Engineer: The target is a DUF982 domain-containing protein from an unclassified Labrys, possibly just one domain of it: MWRRCAMNDITWTHPVKFETGVGTFRVAASPEEAANVLLNHWPIEGGDKHLLARKACLDALAGAVPADLARKAFIEACDEAGMYVMQ

The starting design is an 86-residue minibinder: NKHHKKKKISIKELLKIVRAIILRIILIRRRSGSSISTIETIIKKAIKSVIAILVREGLLSPLSPKEREEVERYIEEKIEFYLKLL

Folding the sequences together gives this model.
């Protein structure tokens, strides 16, 4: 029972690889890694998609939405910030 | 039997339980509009209660002072991080 409650290591089957600066790429393989990038390593002042991605990552971490919704929201935030996302 | 004995929860496994509690309470209370200070109080009380239950049930050894400090730092760090997402 308690071990089931502790199982919060949510990851994406397909990590997001994205450019954060000239010649600099990062990988976010989970909503938690993406949340860290959104809060601590974002290249511009956040916009609407940045806010939506933060909320989606929190929701996914808490199990309220599928992890893929957070992944999509994170990619949309990268696009808003002008960051290239590798497919 | 030493290789198959029932294992108590390690400090690492406890921190995963703590993380789950933090995330769930933050999500629930965000939707209800609770203040940050109220959320922190609720989280800390819930975790203290869970630890007490786990120790009482024999699933967790009583925490040493050093382990207690580690748990408290983890709680504060994760609350701060996840609340910034709000």
């Amino acid at each position: 029972m308690w071990r089931r409650c502790a199982m919060n290591d949510i990851t994406w089957t397909h990590p997001v690889k994205f450019e954060t600066g000239v010649g600099t790429f990062r990988v976010a393989a989970s909503p938690e890694e993406a949340a860290n990038v959104l809060l601590n390593h974002w290249p511009i002042e956040g916009g609407d998609k940045h806010l939506l991605a933060r909320k989606a990552c929190l929701d996914a971490l808490a199990g309220a939405v599928p992890a893929d919704l957070a992944r999509k929201a994170f990619i949309e935030a990268c696009d808003e910030a002008g960051m290239y996302v590798m497919q | 039997n030493k290789h198959h004995k029932k294992k108590k929860i390690s400090i690492k496994e406890l921190l995963k339980i703590v993380r789950a509690i933090i995330l769930r309470i933050i999500l629930i209370r965000r939707r209800s509009g609770s203040s940050i200070s109220t959320i922190e109080t609720i989280i800390k009380k819930a975790i203290k209660s869970v630890i007490a239950i786990l120790v009482r049930e024999g699933l967790l050894s009583p925490l040493s002072p050093k382990e207690r400090e580690e748990v408290e730092r983890y709680i504060e760090e994760k609350i701060e991080f996840y609340l910034k997402l709000l």

How does it sit?

Analyst: The structures are computed, and every verdict on binding is a prediction drawn from a modeled interface, with nothing measured. On the binder's first helix, Leu23, Ile26 and Leu27 cover target Leu58, Leu61 and Ala62, while Lys16, Arg19 and Arg30 form salt bridges with target Asp9, Glu32 and Asp59, respectively.

On its third helix, Phe81, Lys84 and Leu85 gather around target Leu39, and Lys78 and Tyr82 engage target Glu32. The binder's last residue, Leu86, rests against target Leu58.

Engineer: What happens with Arg19Asn and Leu85Phe?

Analyst: The pair is expected to reduce affinity sharply. In the parent, Arg19 pairs with target Glu32, and Leu85 nestles among target Ala35, Leu39, Arg54 and Leu58. The mutant has no reliable placement on the target. Phenylalanine may be too bulky for that pocket, but either mutation could be responsible.

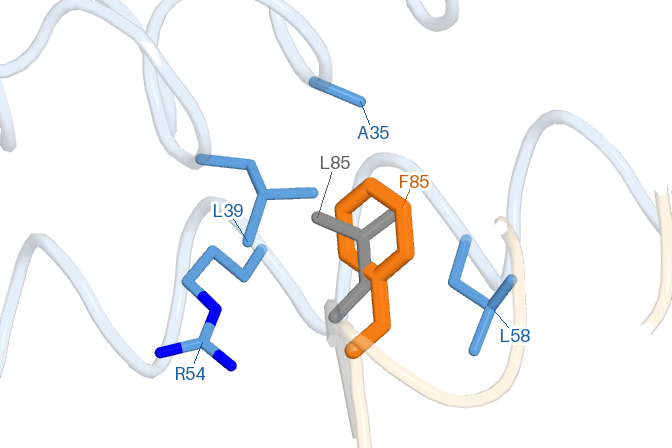
Leu85Phe beside target Ala35, Leu39, Arg54 and Leu58, with the old side chain gray, the new one orange and target residues blue. Here and below, any dashes link polar atoms that lie close in one sampled model; the discussion ignores those that don't recur across predictions.

Engineer: And Arg19Val alone?

Analyst: That is expected to enhance affinity greatly. The salt bridge to target Glu32 gives way to a nonpolar contact with target Met7, and binder Tyr82 picks up target Leu61. A compact hydrophobic group plausibly suits the methionine better than a long charged chain does. This mutant becomes the parent.

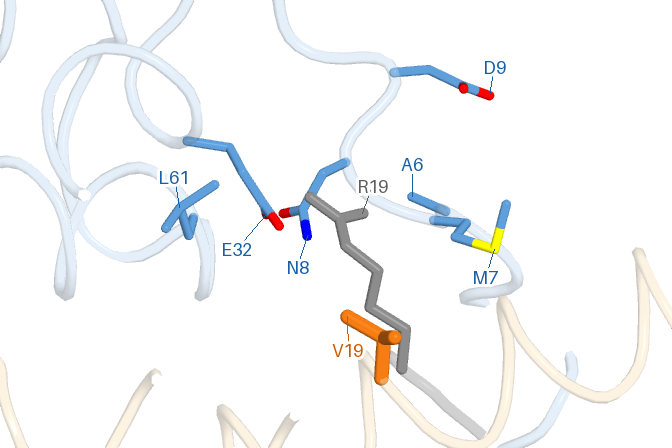
Arg19Val with target Met7, Glu32 and Leu61.

Engineer: What about Lys84Arg, on the third helix?

Analyst: Predicted affinity is essentially unchanged. Arginine keeps lysine's contact with target Leu39 and adds hydrogen bonds to that residue's backbone and to target Asn40. Such bonds may do little more than replace bonds to water. The parent keeps lysine.

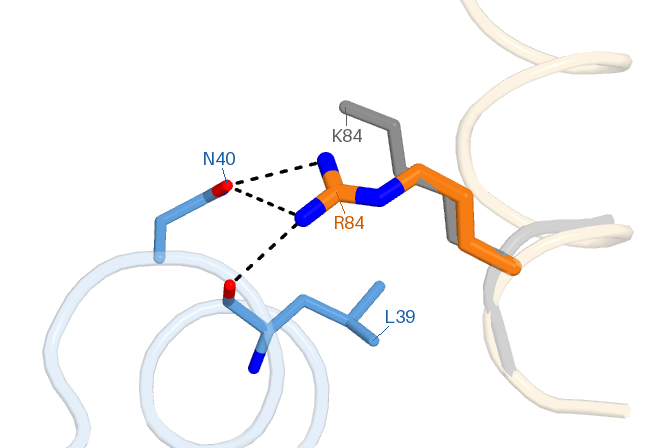
Lys84Arg next to target Leu39 and Asn40.

Engineer: Suppose we combine Lys16Gln, Phe81Tyr and Leu85Ser.

Analyst: Together they are expected to hurt badly. The parent's Lys16 touches target Met7 and pairs with Asp9, while its Phe81 and Leu85 share target Ala35 and Leu39. No dependable complex emerges for the mutant. Losing a charge, adding a hydroxyl and putting a small polar residue in a greasy pocket could each contribute.

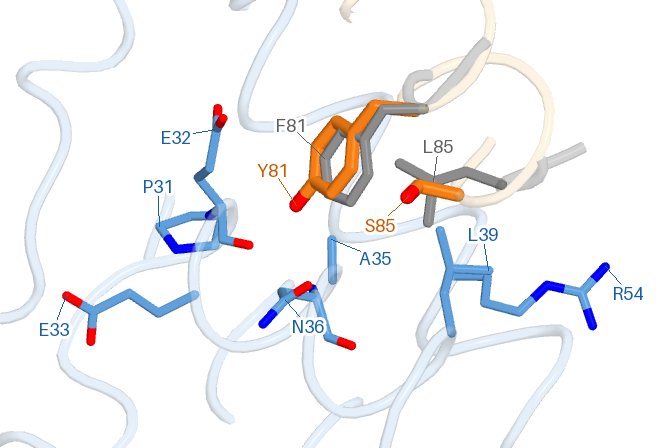
Leu85Ser and Phe81Tyr laid onto the earlier design's pose, near target Glu32, Ala35, Asn36, Leu39 and Arg54.

Engineer: How does Val19Lys fare?

Analyst: It is expected to reduce affinity. Lysine restores a salt bridge with target Glu32, but the Met7 contact goes and the binder shifts. As with arginine, the charge pair seems a poor trade for hydrophobic contact.

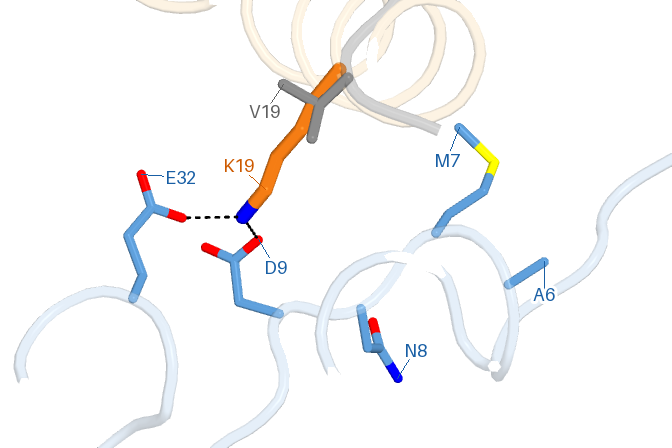
Val19Lys with target Met7, Asp9 and Glu32.

Engineer: And Val19Lys together with Phe81Lys?

Analyst: This is also expected to hurt. Both lysines pair with target Glu32, and Lys81 hydrogen-bonds to target Asn36. The binder moves, and its Leu85 gains a backbone hydrogen bond to target Arg54. However, valine's contact with target Met7 and the ring's cover over target Ala35 and Leu39 are gone. Val19Lys is unfavorable alone, so the part played by Phe81Lys is unclear.

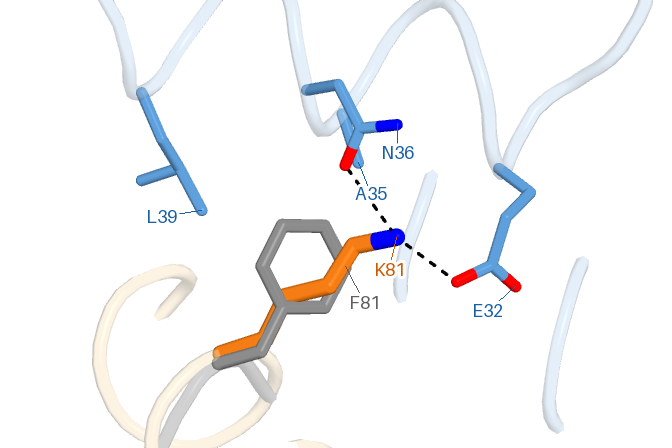
Phe81Lys among target Glu32, Ala35, Asn36 and Leu39.

Engineer: Further along the first helix, what do Leu23Glu and Leu27Tyr do?

Analyst: They are expected to reduce affinity severely. The parent's Leu23 lies against target Leu61 and Ala62, and its Leu27 against that same alanine. The mutant's position is too uncertain to read contacts from. A carboxylate on this nonpolar patch is probably costly, and tyrosine may crowd it.

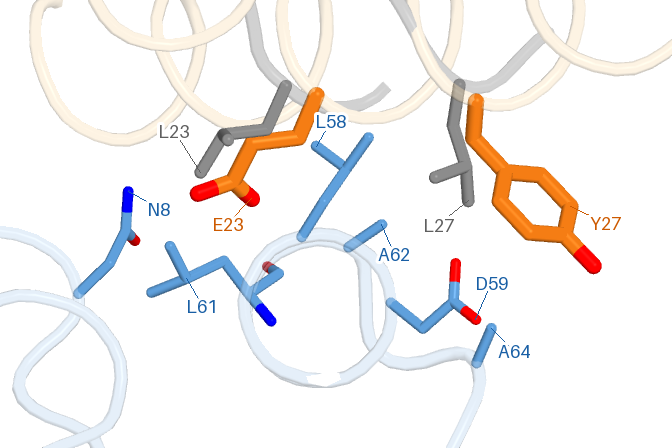
Leu23Glu and Leu27Tyr facing target Leu58, Asp59, Leu61 and Ala62.

Engineer: What about Arg29Glu with Ser61Ala?

Analyst: That pair is expected to help. Neither binder position, in the first helix and a loop respectively, holds a steady target contact before or after. Elsewhere, binder Tyr74 gains contact with target Arg3, and Leu85 a backbone hydrogen bond to target Arg54. The effect may be indirect, perhaps through easing repulsion in an arginine-rich stretch, though neither mutation can be credited alone. Both join Val19 in the parent.

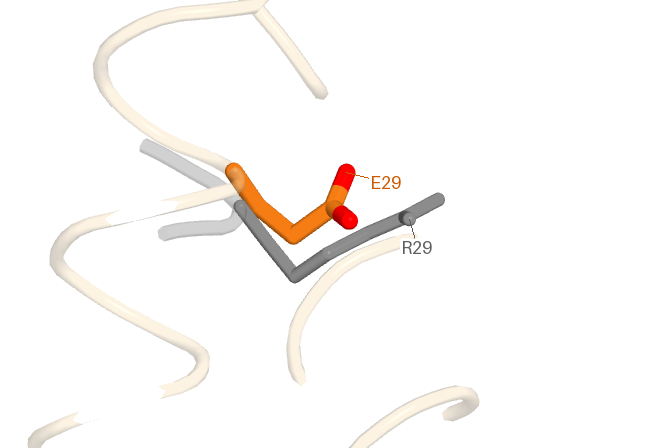
Arg29Glu, with no target residue close enough to draw.

Engineer: What does Phe81Arg do by itself?

Analyst: It is expected to reduce affinity. The ring lies across target Glu32, Ala35, Asn36 and Leu39, whereas arginine offers only a salt bridge to Glu32. With this mutation isolated, the inference is firmer that broad nonpolar cover is worth more here than a charge pair.

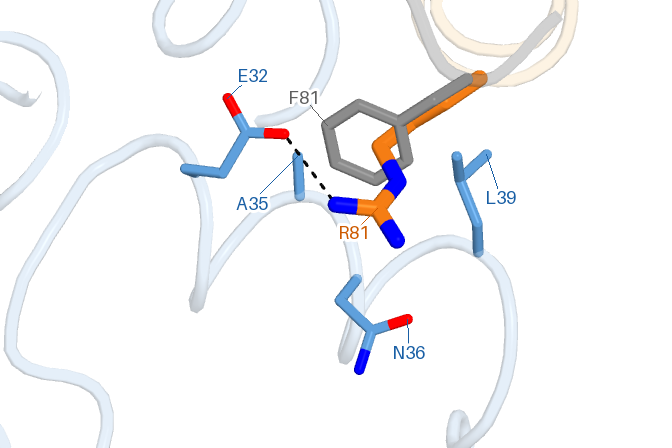
Phe81Arg beside target Glu32, Ala35, Asn36 and Leu39.

Engineer: Take Lys8Gly, Val19Lys and Ile53Ser together.

Analyst: They are expected to hurt substantially. Lys19 again swaps target Met7 for Glu32. The binder shifts, its Leu15 losing target Trp2 and its Tyr74 losing target Arg3. Binder positions 8, in a loop, and 53, in the second helix, have no lasting target contact either way. Serine might weaken the helical bundle, but that is conjecture.

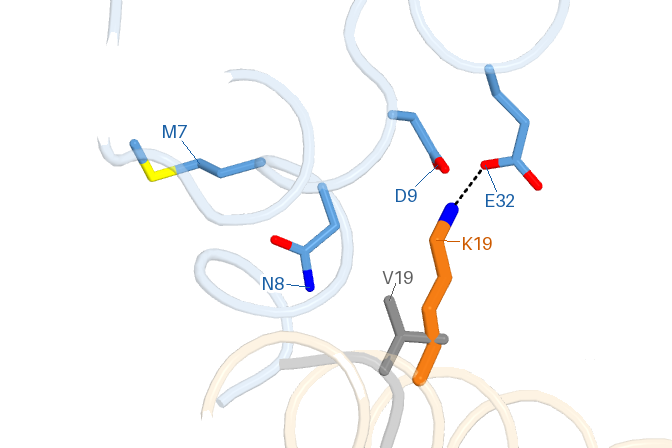
Val19Lys near target Met7, Asn8, Asp9 and Glu32.

Engineer: And Ser34Thr?

Analyst: No real change in affinity is expected. This binder loop position has no steady contact with the target as either residue, and the chemistry is similar. Serine stays.

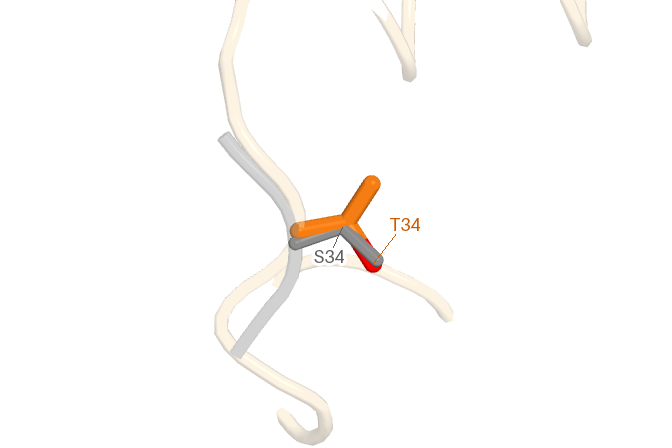
Ser34Thr, with no target residue near enough to show.

Engineer: How about Val19Leu, Arg30Leu and Leu86Tyr?

Analyst: The set is expected to reduce affinity markedly. Leu19 keeps target Met7 and adds Asn8. Leu30 gives up the salt bridge to target Asp59 and only grazes Leu58. Tyr86 touches target Lys55 and Leu58 but lacks the old backbone hydrogen bond to Arg54.

Binder Arg31 and Lys84 take over the bonds to Asp59 and Arg54, while Tyr74 loses target Arg3. With so much compensated, the contacts don't readily explain the size of the drop.

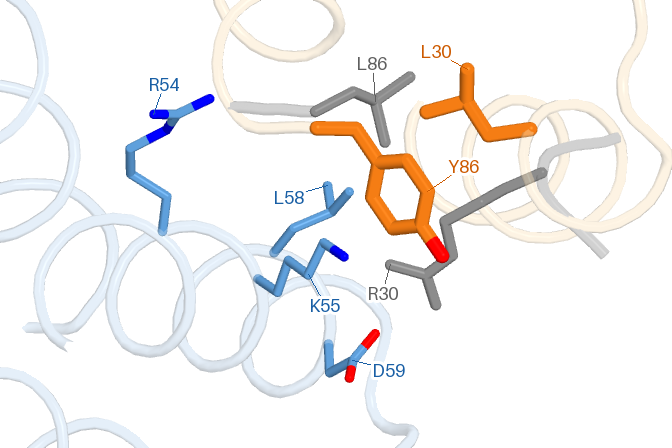
Leu86Tyr and Arg30Leu around target Arg54, Lys55, Leu58 and Asp59.

Engineer: What does reversing a charge with Glu69Arg do?

Analyst: Affinity is expected to stay about level. Although on the binder's third helix, neither side chain steadily engages the target, so the charge seems to matter little. The parent is unchanged.

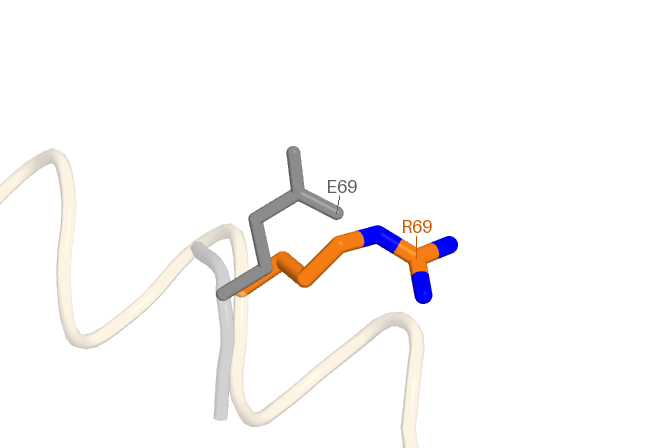
Glu69Arg, with no target residue within drawing range.

Engineer: And Val71Tyr, two residues along?

Analyst: That is expected to hurt. Valine just brushes target Trp2, and tyrosine makes fuller contact with it, so the contacts alone don't account for the loss. The larger ring may be awkward to accommodate.

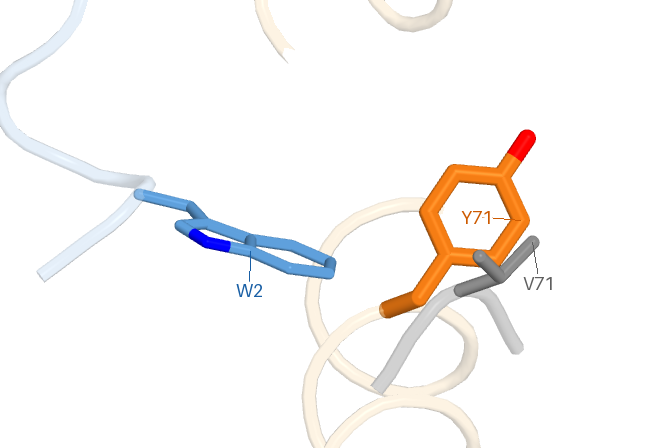
Val71Tyr next to target Trp2.

Engineer: What about Lys16Arg with Val19Lys?

Analyst: The combination is expected to reduce affinity. Lys16 rests against target Met7, whereas arginine only skims Met7, Asn8 and Asp9. Lys19 leaves Met7 for target Asn8 and a salt bridge with Glu32. Binder Leu15 and Tyr74 also lose target Trp2 and Arg3. The hold on the target's N-terminal segment appears to loosen, though Val19Lys may be enough to explain that.

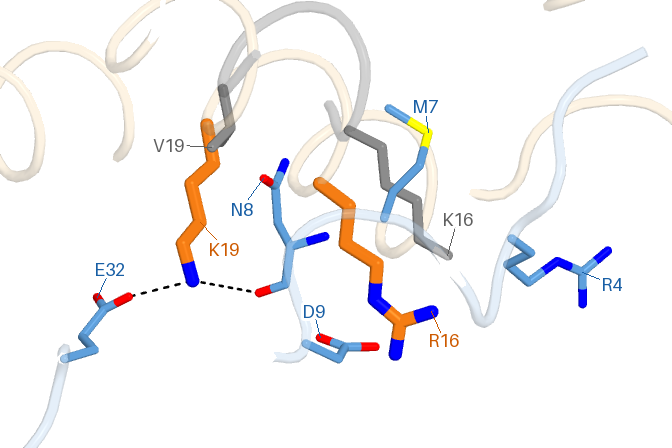
Lys16Arg and Val19Lys near target Met7, Asn8, Asp9 and Glu32.

Engineer: Consider Leu23Ala, Ile26Lys and Leu27Ile.

Analyst: These are expected to hurt a great deal. The three parent residues cover target Leu58, Leu61 and Ala62, and the mutant finds no trustworthy binding arrangement. Shrinking one side chain and charging another probably spoils the hydrophobic patch, but their shares can't be separated.

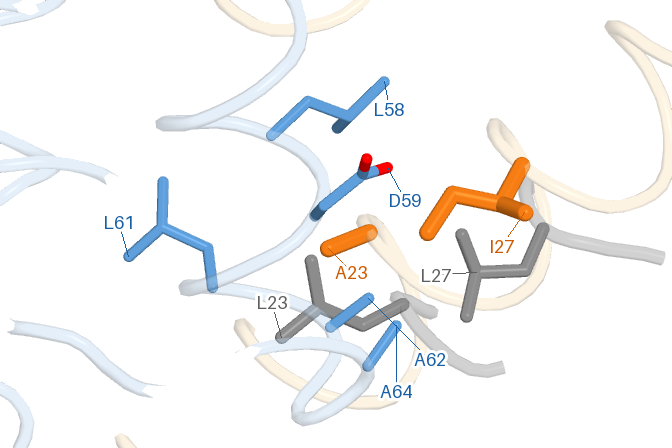
Leu23Ala and Leu27Ile opposite target Leu58, Leu61 and Ala62.

Engineer: And Tyr74Arg, Glu77Ile and Leu85Phe, all on the third helix?

Analyst: They are expected to reduce affinity steeply. In the parent, Tyr74 lies against target Arg3 and Met7, Glu77 has no steady partner, and Leu85 fills its pocket beside target Leu39 and Leu58. The mutant cannot be placed with confidence. Arginine could repel target Arg3, and Leu85Phe is again suspect, though never tested alone.

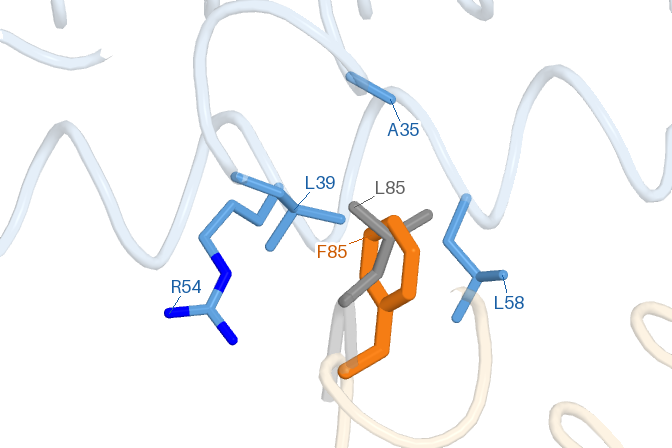
Leu85Phe amid target Ala35, Leu39, Arg54 and Leu58.

Engineer: What happens with Leu23Phe and Leu27Val?

Analyst: The pair is expected to hurt considerably. Phe23 keeps target Leu61 and Ala62 and extends to Leu58. Val27 has only glancing contact with target Asp59 and Ala62, where leucine sat against the alanine, and binder Leu86 loses target Leu58. The ring may wedge the surfaces apart, but this mutant alone can't assign blame.

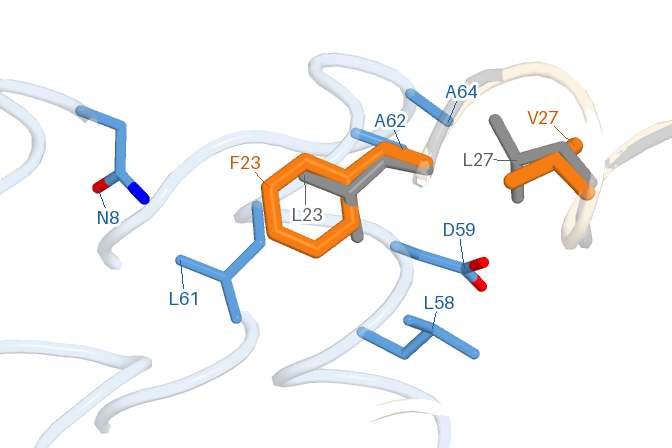
Leu23Phe and Leu27Val with target Leu58, Asp59, Leu61 and Ala62.

Engineer: And Lys8Gly, Leu27Val and Lys84Arg?

Analyst: This combination is expected to enhance affinity, and it becomes the parent. Gly8, like the lysine, has no steady target contact. Val27 trades leucine's contact with target Ala62 for light touches on Leu58, Asp59 and Ala62. Arg84 stays against target Leu39 and adds hydrogen bonds to its backbone and to Asn40, while binder Leu86 loses target Leu58.

Lys84Arg was neutral in an earlier parent, so the source of the gain is unresolved. Still, Val27 is evidently tolerated, which points toward Phe23 as the previous mutant's problem.

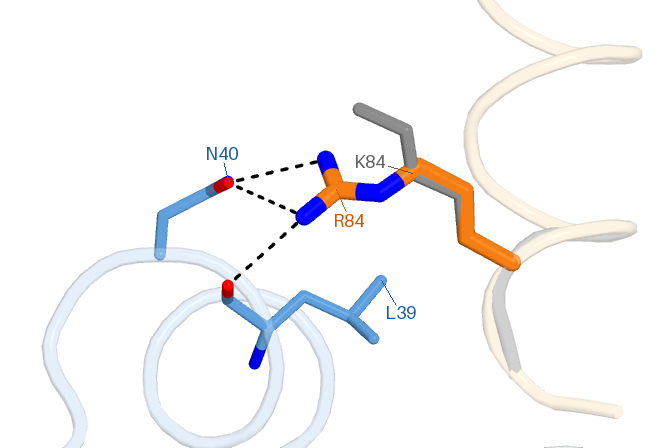
Lys84Arg alongside target Leu39 and Asn40.

Engineer: Which design comes out best overall?

Analyst: That last mutant, carrying Lys8Gly, Arg19Val, Leu27Val, Arg29Glu, Ser61Ala and Lys84Arg. Its modeled interface is confident, and its affinity is expected to be far higher than the starting design's.

Its sequence is: NKHHKKKGISIKELLKIVVAIILRIIVIERRSGSSISTIETIIKKAIKSVIAILVREGLLAPLSPKEREEVERYIEEKIEFYLRLL

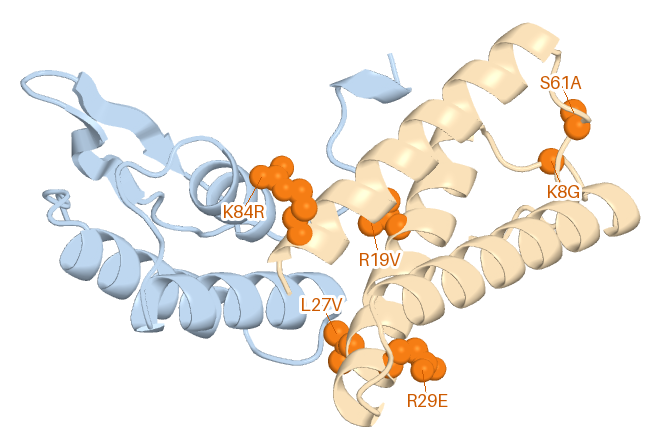
The whole final complex, with the target pale blue, the binder pale orange and side chains that differ from the start as orange spheres.

Engineer: So what does this target want from a binder?

Analyst: The predictions favor well-fitted nonpolar contact in three areas. Target Trp2 and Met7 are surrounded by binder residues including Ile11, Leu15, Val19, Val71 and Tyr74, with small side chains preferred at 19 and 71. Target Leu58, Leu61 and Ala62 suit aliphatic residues at binder positions 23 and 26, with valine acceptable at 27. Target Ala35 and Leu39 suit phenylalanine at 81 and leucine at 85, although the evidence for 23, 26 and 85 comes only from combined mutations.

Around these, the best model retains salt bridges from binder Lys16, Arg30 and Lys78 to target Asp9, Asp59 and Glu32, plus hydrogen bonds from Tyr82 to Glu32 and from Arg84 to Leu39 and Asn40.

The predictions argue against giving up hydrophobic contact at 19 or 81 for another salt bridge to Glu32. They also discourage a larger aromatic residue at 71, and probably at 23 and 85, even where it touches more of the target.